Reading side-chain replacements in a nanobody against an EthD domain protein

The target is an EthD domain-containing protein from Actinomycetes: MVKLVILLKRAPGMSLEEFAAYHRDHHAVLIDSVPETARYIRKSAFSYVADDSAPYDGIVEIWFESDADRVAFFSSESYQNVIRPDEKNFVDPDSVALMVTTERITIGA

The starting binder is a 115-residue nanobody: EVQLVESGGGLVQAGESLRLSCAASGSISSFSAAGWYRQPPGKQREGVAAIIKSGITTYAESVKGRFAISKANAKNTVYLQMNSLRPEDTAVYYCKVHYGGLAYWGQGTQVTVSS

Backbone model:
């Protein structure tokens, strides 16, 4: 099990409310709609920050069975042609920090 | 509230074609996305094809070149054209749409492909 963590800020000119609504109503829908999501993604979560005091605006967490599945998802035509182009509508591309991790559950396994 | 009714399933021989239809109670031009999923016997439901509001389509690798998703706004219907059918395409096929931030599912239609 591989966990991808992405930290990002909203596109210039958006409020936090506009950012959250765009992700919920548009971007998350695209992700849920493509066939590769059901094939490769085991779990996902998007965290919206509580206010402007946070150093980022959103946190993406995605669990894959293997690193090969992670690579396959992001190299897919669906990601490249559907999901990635939509990121420009709500994400500041210069803000993105991406980490491939392994998760150790310390409490509440 | 959106209601979806699938039709066009049935029993066919390998190599034949079927066209599935998904009639919607809402305007399909307002849907953020529409798609087809299938559940083969004894397996988990899997994504087959999707069409987003802009008209861009995506497909599972196992069906590329054989299946085509489309929509007809005037008929309020989403289609799945299935060509060169194989026994491994046997499944219950489900229509799914996204509207108003919610996902809606049809009840499914059986497709059985015999050798």
């Amino acid at each position: 099990m591989v966990k991808l963590v992405i930290l990002l800020k909203r596109a210039p000119g958006m409020s936090l409310e506009e950012f959250a609504a765009y992700h919920r109503d548009h971007h998350a829908v695209l992700i849920d709609s493509v066939p590769e999501t059901a094939r490769y993604i085991r779990k996902s979560a998007f965290s919206y920050v509580a206010d402007d005091s946070a150093p980022y605006d959103g946190i993406v967490e995605i669990w894959f069975e293997s690193d090969a599945d992670r690579v396959a998802f992001f190299s897919s035509e669906s990601y490249q042609n559907v999901i990635r182009p939509d990121e420009k509508n709500f994400v500041d591309p210069d803000s993105v920090a991406l980490m491939v991790t392994t998760e150790r559950i310390t409490i509440g396994a | 509230e959106v209601q979806l009714v699938e039709s066009g399933g049935g029993l066919v021989q390998a190599g034949e074609s079927l066209r599935l239809s998904c009639a919607a109670s809402g305007s399909i031009s307002s849907f953020s996305a529409a798609g087809w999923y299938r559940q083969p016997p004894g397996k988990q439901r899997e994504g087959v094809a999707a069409i987003i509001k802009s008209g861009i389509t995506t497909y599972a690798e196992s069906v590329k070149g054989r299946f085509a998703i489309s929509k007809a706004n005037a008929k309020n219907t989403v289609y799945l054209q299935m060509n060169s059918l194989r026994p491994e395409d046997t499944a219950v096929y489900y229509c799914k749409v996204h509207y108003g931030g919610l996902a809606y599912w049809g009840q499914g239609t059986q497709v059985t492909v015999s050798s």

Residues are numbered sequentially along each chain, not by an antibody scheme. All structures and binding effects described here come from computation rather than measurement.

The site is mostly helical, taking in target residues from Arg24 to Glu36, plus Glu77, Ser78 and Val82. At the outset, the binder's CDR2 loop rests Ala50 on target Ser33, Ile52 on target Leu30 and Val82, and Thr58 on target Ser78. Target Asp32 forms a salt bridge with Lys96 and a hydrogen bond with His98, both in CDR3, while its backbone hydrogen-bonds to framework Tyr37. Framework Lys64 pairs with target Glu77. Each design places replacements in the current lead, the best binder so far, and is compared with it.

What does Ser54→Asp + His98→Asn do to the starting binder? Predicted affinity is lower, and the complex cannot be modelled reliably. Binder Ser54 has no lasting target contact, whereas His98 lies against target Val29, Asp32 and Ser33. Asparagine can still form hydrogen bonds but may miss the ring's packing, although the paired change leaves this uncertain.

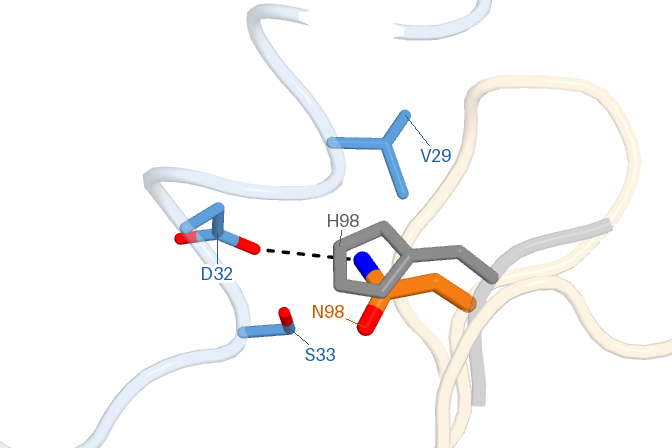
His98→Asn is shown near target Val29, Asp32 and Ser33, with the old side chain gray, the new one orange and the target blue. Here and below, any dashes link polar atoms that lie close in one sampled model; the text counts only contacts that most of the models share.

How does Lys96→Trp fare in CDR3? It is computed to be unfavorable, with no trustworthy binding position. Tryptophan is bulky and neutral, so it cannot keep lysine's salt bridge to target Asp32. Lost charge, crowding or both probably account for the result.

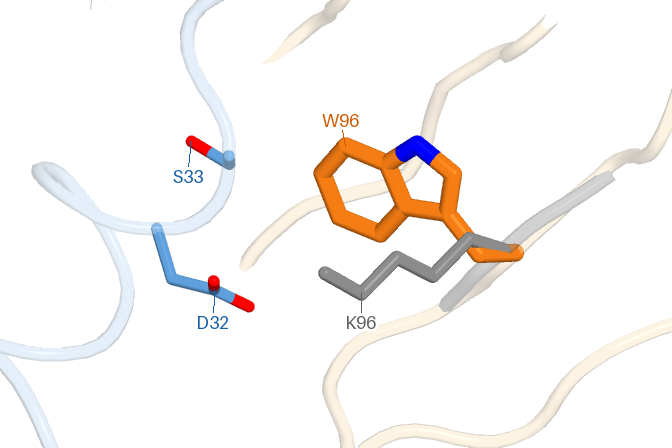
Lys96→Trp is overlaid on the earlier pose beside target Asp32 and Ser33.

What follows from Ala50→Leu + Ile52→Phe + His98→Leu? This design comes out behind in the prediction, and its placement is uncertain. It enlarges the CDR2 side chains facing target Ser33, Leu30 and Val82, while Leu98 cannot donate histidine's hydrogen bond to target Asp32. Any of these could be responsible.

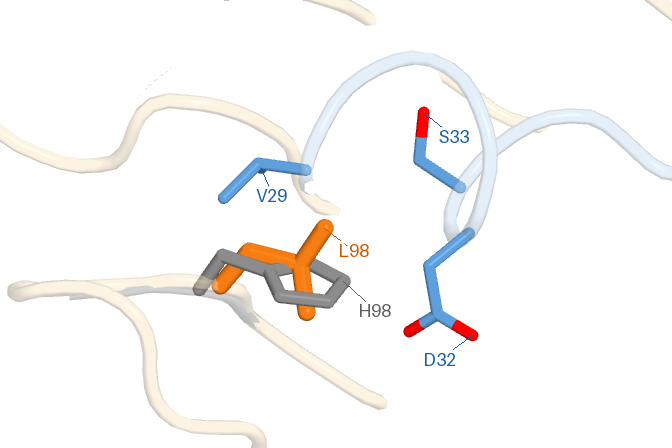
His98→Leu is overlaid on the earlier pose near target Val29, Asp32 and Ser33.

What about Ser32→Asn in CDR1? Predicted affinity is essentially unchanged, so the starting binder remains the current lead. The serine only grazes target Asp25 and Val29. The longer asparagine settles against Val29, but binder His98 loses its packing on target Ser33, perhaps cancelling any gain.

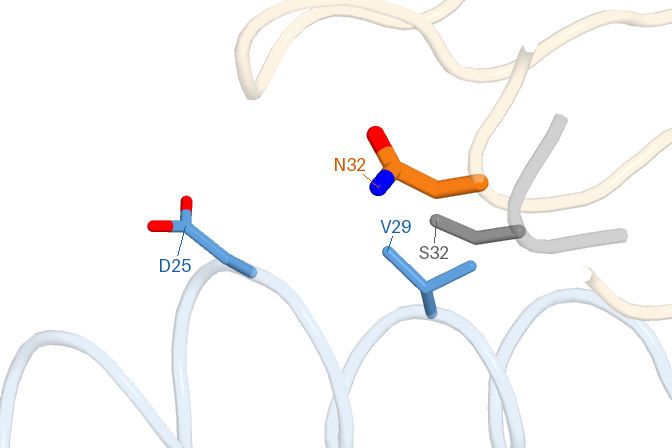
Ser32→Asn is shown with target Asp25 and Val29.

Where does Ser32→Asp + Ile52→Val + Gly101→Leu land? It falls behind in the prediction, without a dependable model of the complex. Valine offers less surface to target Leu30 and Val82. The other replacements put negative charge and bulk near target Asp25, which both original residues brush, so several explanations are plausible.

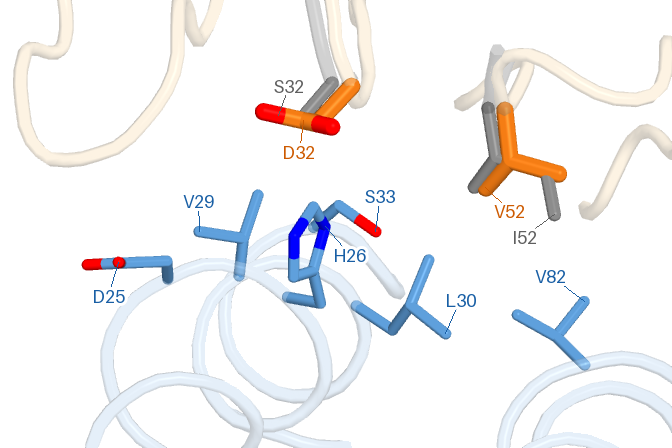
Ile52→Val + Ser32→Asp is shown with target Asp25, His26, Val29, Leu30, Ser33 and Val82.

What happens with Ala50→Ile alone? Computed affinity is lower, and no convincing pose emerges. Alanine's methyl group already meets target Ser33, suggesting that there is too little room for a larger, branched side chain.

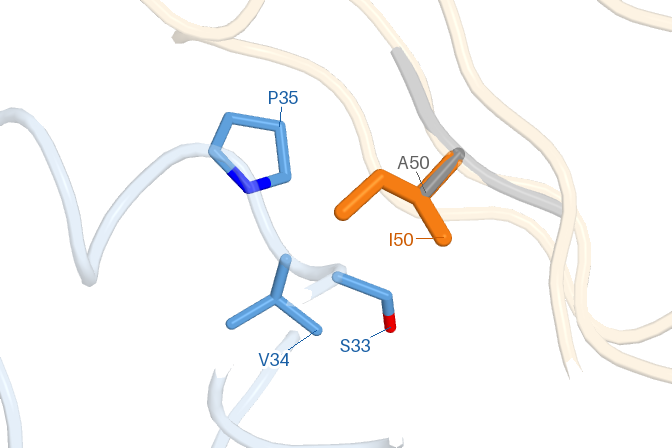
Ala50→Ile is overlaid on the earlier pose beside target Ser33, Val34 and Pro35.

How does Ser32→His + Ile56→Phe + His98→Arg compare? The combination is computed to be unfavorable, and its binding position is unresolved. Rings replace binder residues that only skim the target, Ser32 near target Val29 and Ile56 near target Val82. Arginine could complement target Asp32 in charge, but its long chain may fit poorly in histidine's place.

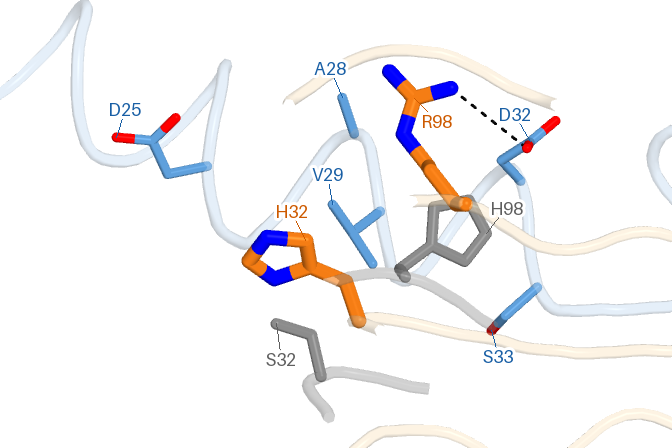
His98→Arg + Ser32→His is shown with target Asp25, Ala28, Val29, Asp32 and Ser33.

What is the effect of Ala50→Gly? Predicted affinity is higher, and this design becomes the current lead. Glycine only brushes target Ser33 and Pro35, yet binder Thr58 gains packing against target Val34. Removing the methyl group may let CDR2 settle more favorably, so a replacement can act through a neighbor.

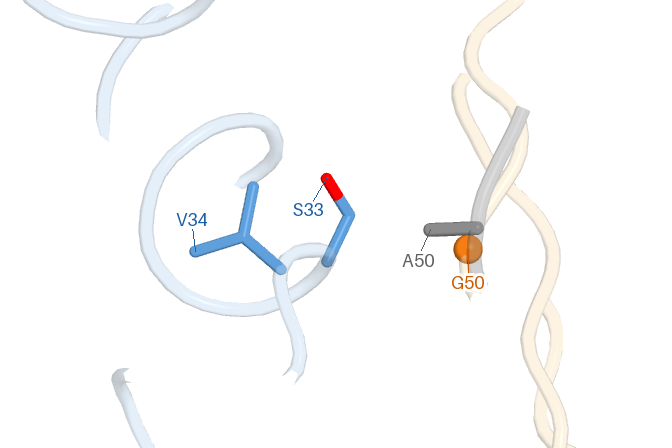
Ala50→Gly is shown with target Ser33 and Val34.

What does Thr58→Val + Gly101→Ala bring? The pair comes out ahead in the prediction and is carried forward. Valine swaps threonine's hydroxyl for a methyl, keeping target Val34 and Ser78 and adding the nonpolar ring of target Pro35. In CDR3, Ala101 rests on target Arg24, which glycine hardly reaches. Either added contact could supply the gain.

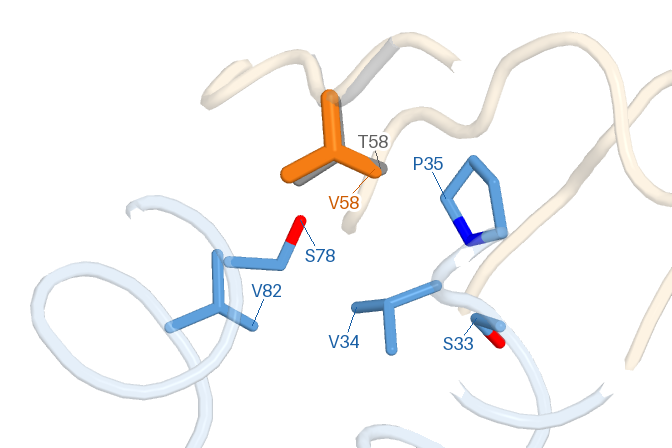
Thr58→Val is shown with target Ser33, Val34, Pro35, Ser78 and Val82.

How does Ala33→Leu + Tyr59→Leu + His98→Ile turn out? Predicted affinity is much lower, and the complex has no reliable model. Ile98 cannot supply the hydrogen bond to target Asp32, and binder Leu33 may crowd target Val29 and Ser33. Binder Tyr59 only skirts target Pro35 and Glu36, so the effect of its replacement is harder to read.

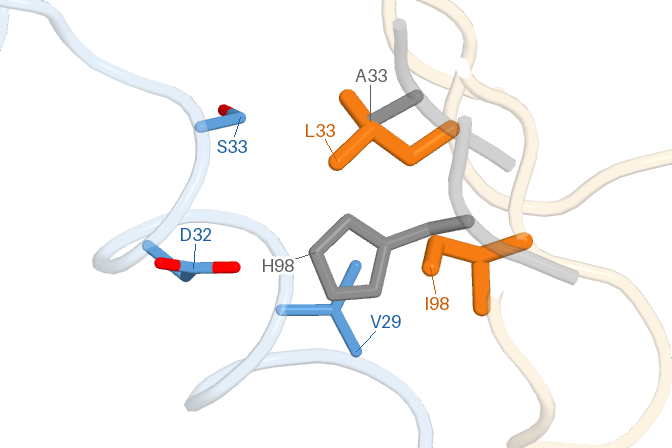
His98→Ile + Ala33→Leu is shown with target Val29, Asp32 and Ser33.

What comes of Ile52→Gly + Gly100→Ala? This design is computed to be strongly unfavorable, with its placement in doubt. Glycine removes the whole side chain covering target Leu30 and Val82, a likely cost. The methyl added at binder position 100, near target Asp25 and Val29, may also matter.

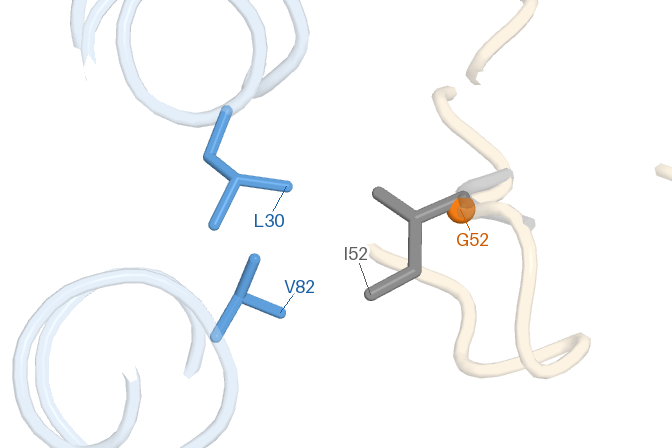
Ile52→Gly is overlaid on the earlier pose near target Leu30 and Val82.

And Ser32→Ala + Ile52→Leu + Leu102→Glu? Computed affinity is higher, and all three enter the current lead. Binder Ala32 still just grazes target Val29, and CDR3 position 102 stays clear of the target. Leu52 keeps target Leu30 but gives up packing on Val82, while binder Val58 loses target Ser78. The contacts do not explain the gain.

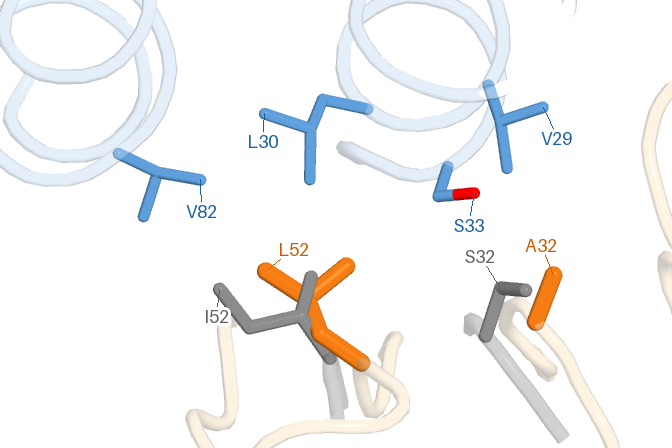
Ile52→Leu + Ser32→Ala is shown with target Val29, Leu30, Ser33 and Val82.

What results from Leu52→Ile + Ile56→Thr + Val58→Thr + Ala101→Gly? It comes out far behind in the prediction. Ile52 recovers target Val82, which Thr56 grazes as its predecessor does. Thr58 trades target Pro35 for Ser78, and Gly101 lets go of target Arg24. The result fits a role for the Pro35 and Arg24 contacts without isolating either.

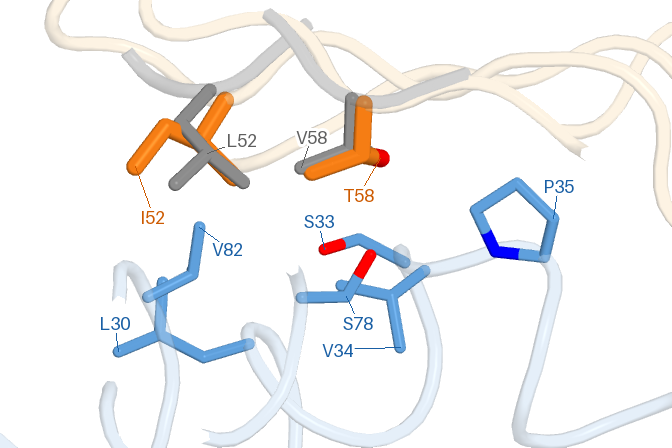
Val58→Thr + Leu52→Ile is shown with target Leu30, Ser33, Val34, Pro35, Ser78 and Val82.

What does Leu52→Ala do by itself? Predicted affinity is far lower. Leucine sits against target Leu30, whereas alanine scarcely reaches Leu30 or Val82, and renewed packing of binder Val58 on target Ser78 does not compensate. This single replacement is good evidence that the hydrophobic patch needs a substantial side chain.

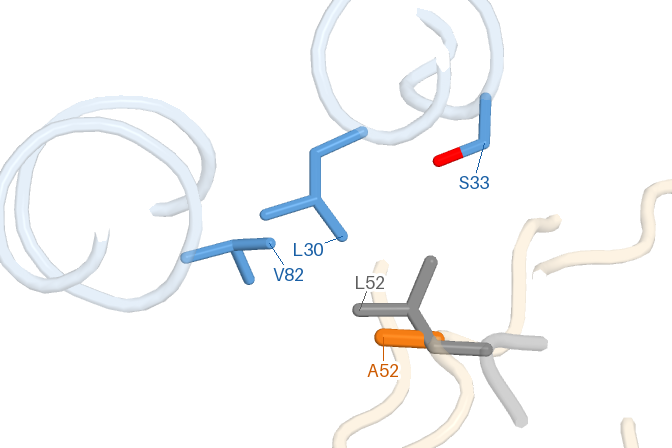
Leu52→Ala is shown with target Leu30, Ser33 and Val82.

How does the binder respond to Ser30→Asp? The prediction is about level, and the current lead stays. Neither side chain makes a lasting target contact from this CDR1 position, which probably explains why the added charge matters little.

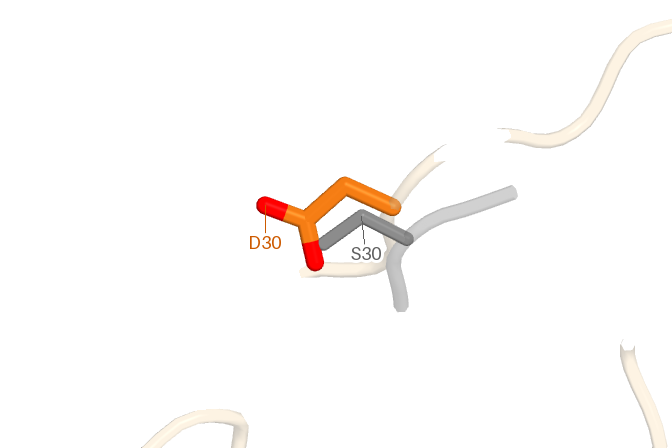
Ser30→Asp is shown with no target residue close enough to draw.

Where does Ala33→Met + Ile56→Val + Gly100→Glu stand? It is computed to be highly unfavorable and yields no credible pose. All three original residues touch the target only lightly, which need not mean there is spare room. Methionine may crowd target Val29 and Ser33, and glutamate brings charge toward Val29, while valine shortens the side chain near target Val82. The causes cannot be separated.

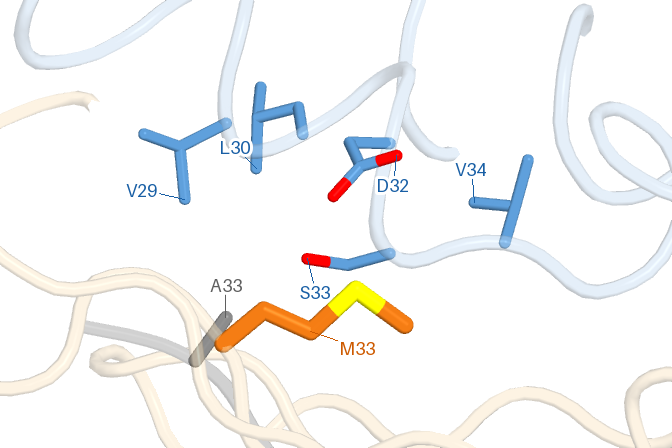
Ala33→Met is overlaid on the earlier pose near target Val29, Leu30, Asp32, Ser33 and Val34.

What is the outcome of Ser30→Asp + Phe31→Met + Gly50→Ala + Ser54→Asp? The design comes out ahead in the prediction and becomes the current lead. Binder positions 30, 31 and 54 make no stable target contact before or after. Ala50 again meets target Ser33, and binder Leu52 now covers target Val82 as well as Leu30. Since glycine is favored earlier, the best small residue at position 50 may depend on its surroundings, though the gain cannot be assigned to alanine alone.

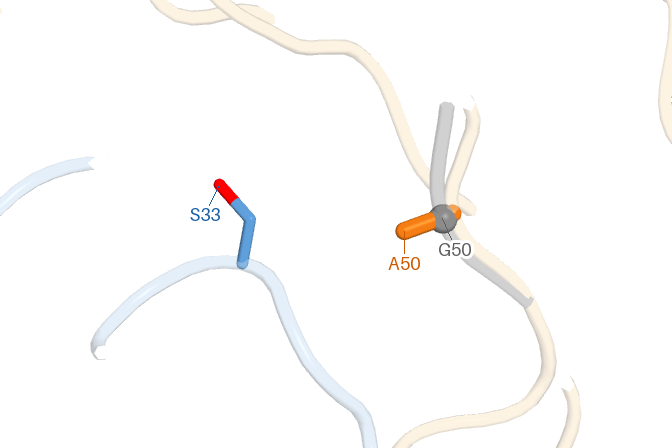
Gly50→Ala is shown beside target Ser33.

What does Tyr59→Ala + Gly100→Ala + Ala101→Asn change? Predicted affinity is lower. Asn101 keeps the contact with target Arg24 and adds a hydrogen bond to target Asp25, while binder positions 59 and 100 retain their glancing contacts. These contacts do not account for the loss, and an extra hydrogen bond evidently guarantees no gain.

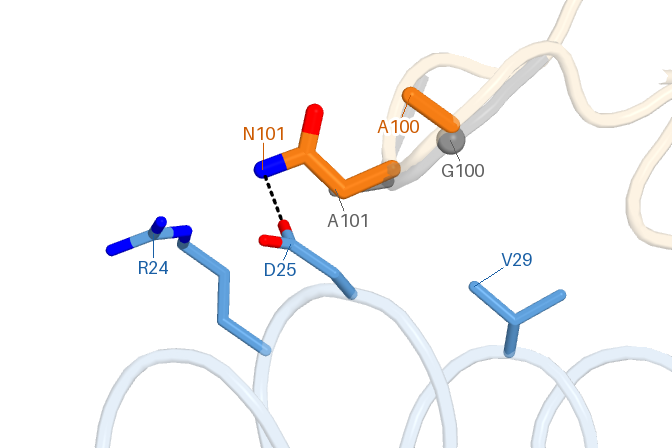
Ala101→Asn + Gly100→Ala is shown with target Arg24, Asp25 and Val29.

How does Ala32→Leu + His98→Trp + Gly100→Val + Ala101→Gln perform? It comes out behind in the prediction. Binder Leu32 now presses on target Asp25 and Val29, and Trp98 keeps histidine's contacts, including the hydrogen bond, while adding target Ser33. However, Gln101 loses target Arg24, and Val100 grazes only target Asp25. The lost contact or strain from the added bulk may outweigh the new packing.

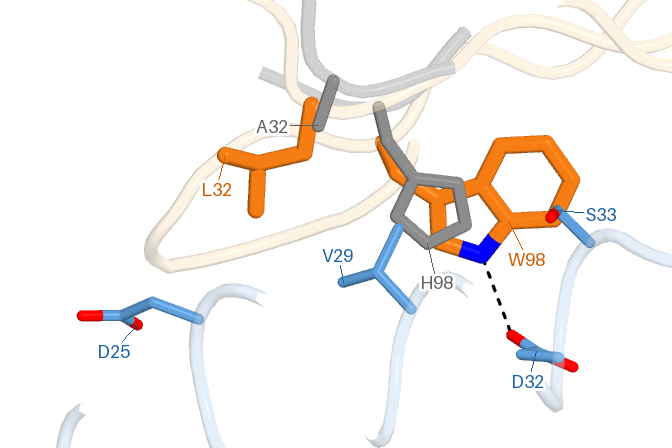
His98→Trp + Ala32→Leu is shown with target Asp25, Val29, Asp32 and Ser33.

The best design overall is the one produced by Ser30→Asp + Phe31→Met + Gly50→Ala + Ser54→Asp: EVQLVESGGGLVQAGESLRLSCAASGSISDMAAAGWYRQPPGKQREGVAAILKDGITVYAESVKGRFAISKANAKNTVYLQMNSLRPEDTAVYYCKVHYGAEAYWGQGTQVTVSS

It differs from the start at Asp30, Met31, Ala32, Leu52, Asp54, Val58, Ala101 and Glu102. Its predicted affinity is far higher, and its interface is modelled with confidence.

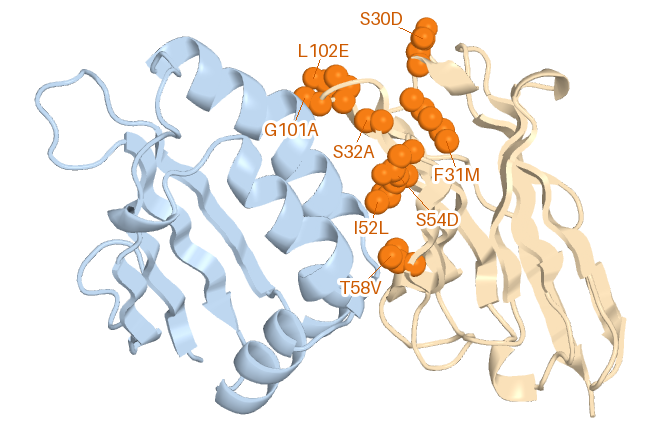
The final complex is shown with the target pale blue, the binder pale orange and the side chains that differ from the start as orange spheres.

The predictions favor a binder that meets target Asp32 with a positive charge at position 96 and a hydrogen-bonding ring at position 98. His98 is present in every lead, though never replaced alone. Tyr37 and Lys64 keep their contacts with target Asp32 and Glu77 but are untested.

Around these polar contacts, the predictions favor closely fitted nonpolar groups: leucine at binder position 52 over target Leu30 and Val82, and glycine or alanine at position 50 against target Ser33. Valine at position 58 on target Val34 and Pro35 and alanine at position 101 on target Arg24 are favored as a pair. The clearest things to avoid are bulk at position 50, a very small side chain at 52 and a large neutral one at 96. Enlarging binder positions 33 or 100 also accompanies lower predicted affinity, though only in combination with other replacements.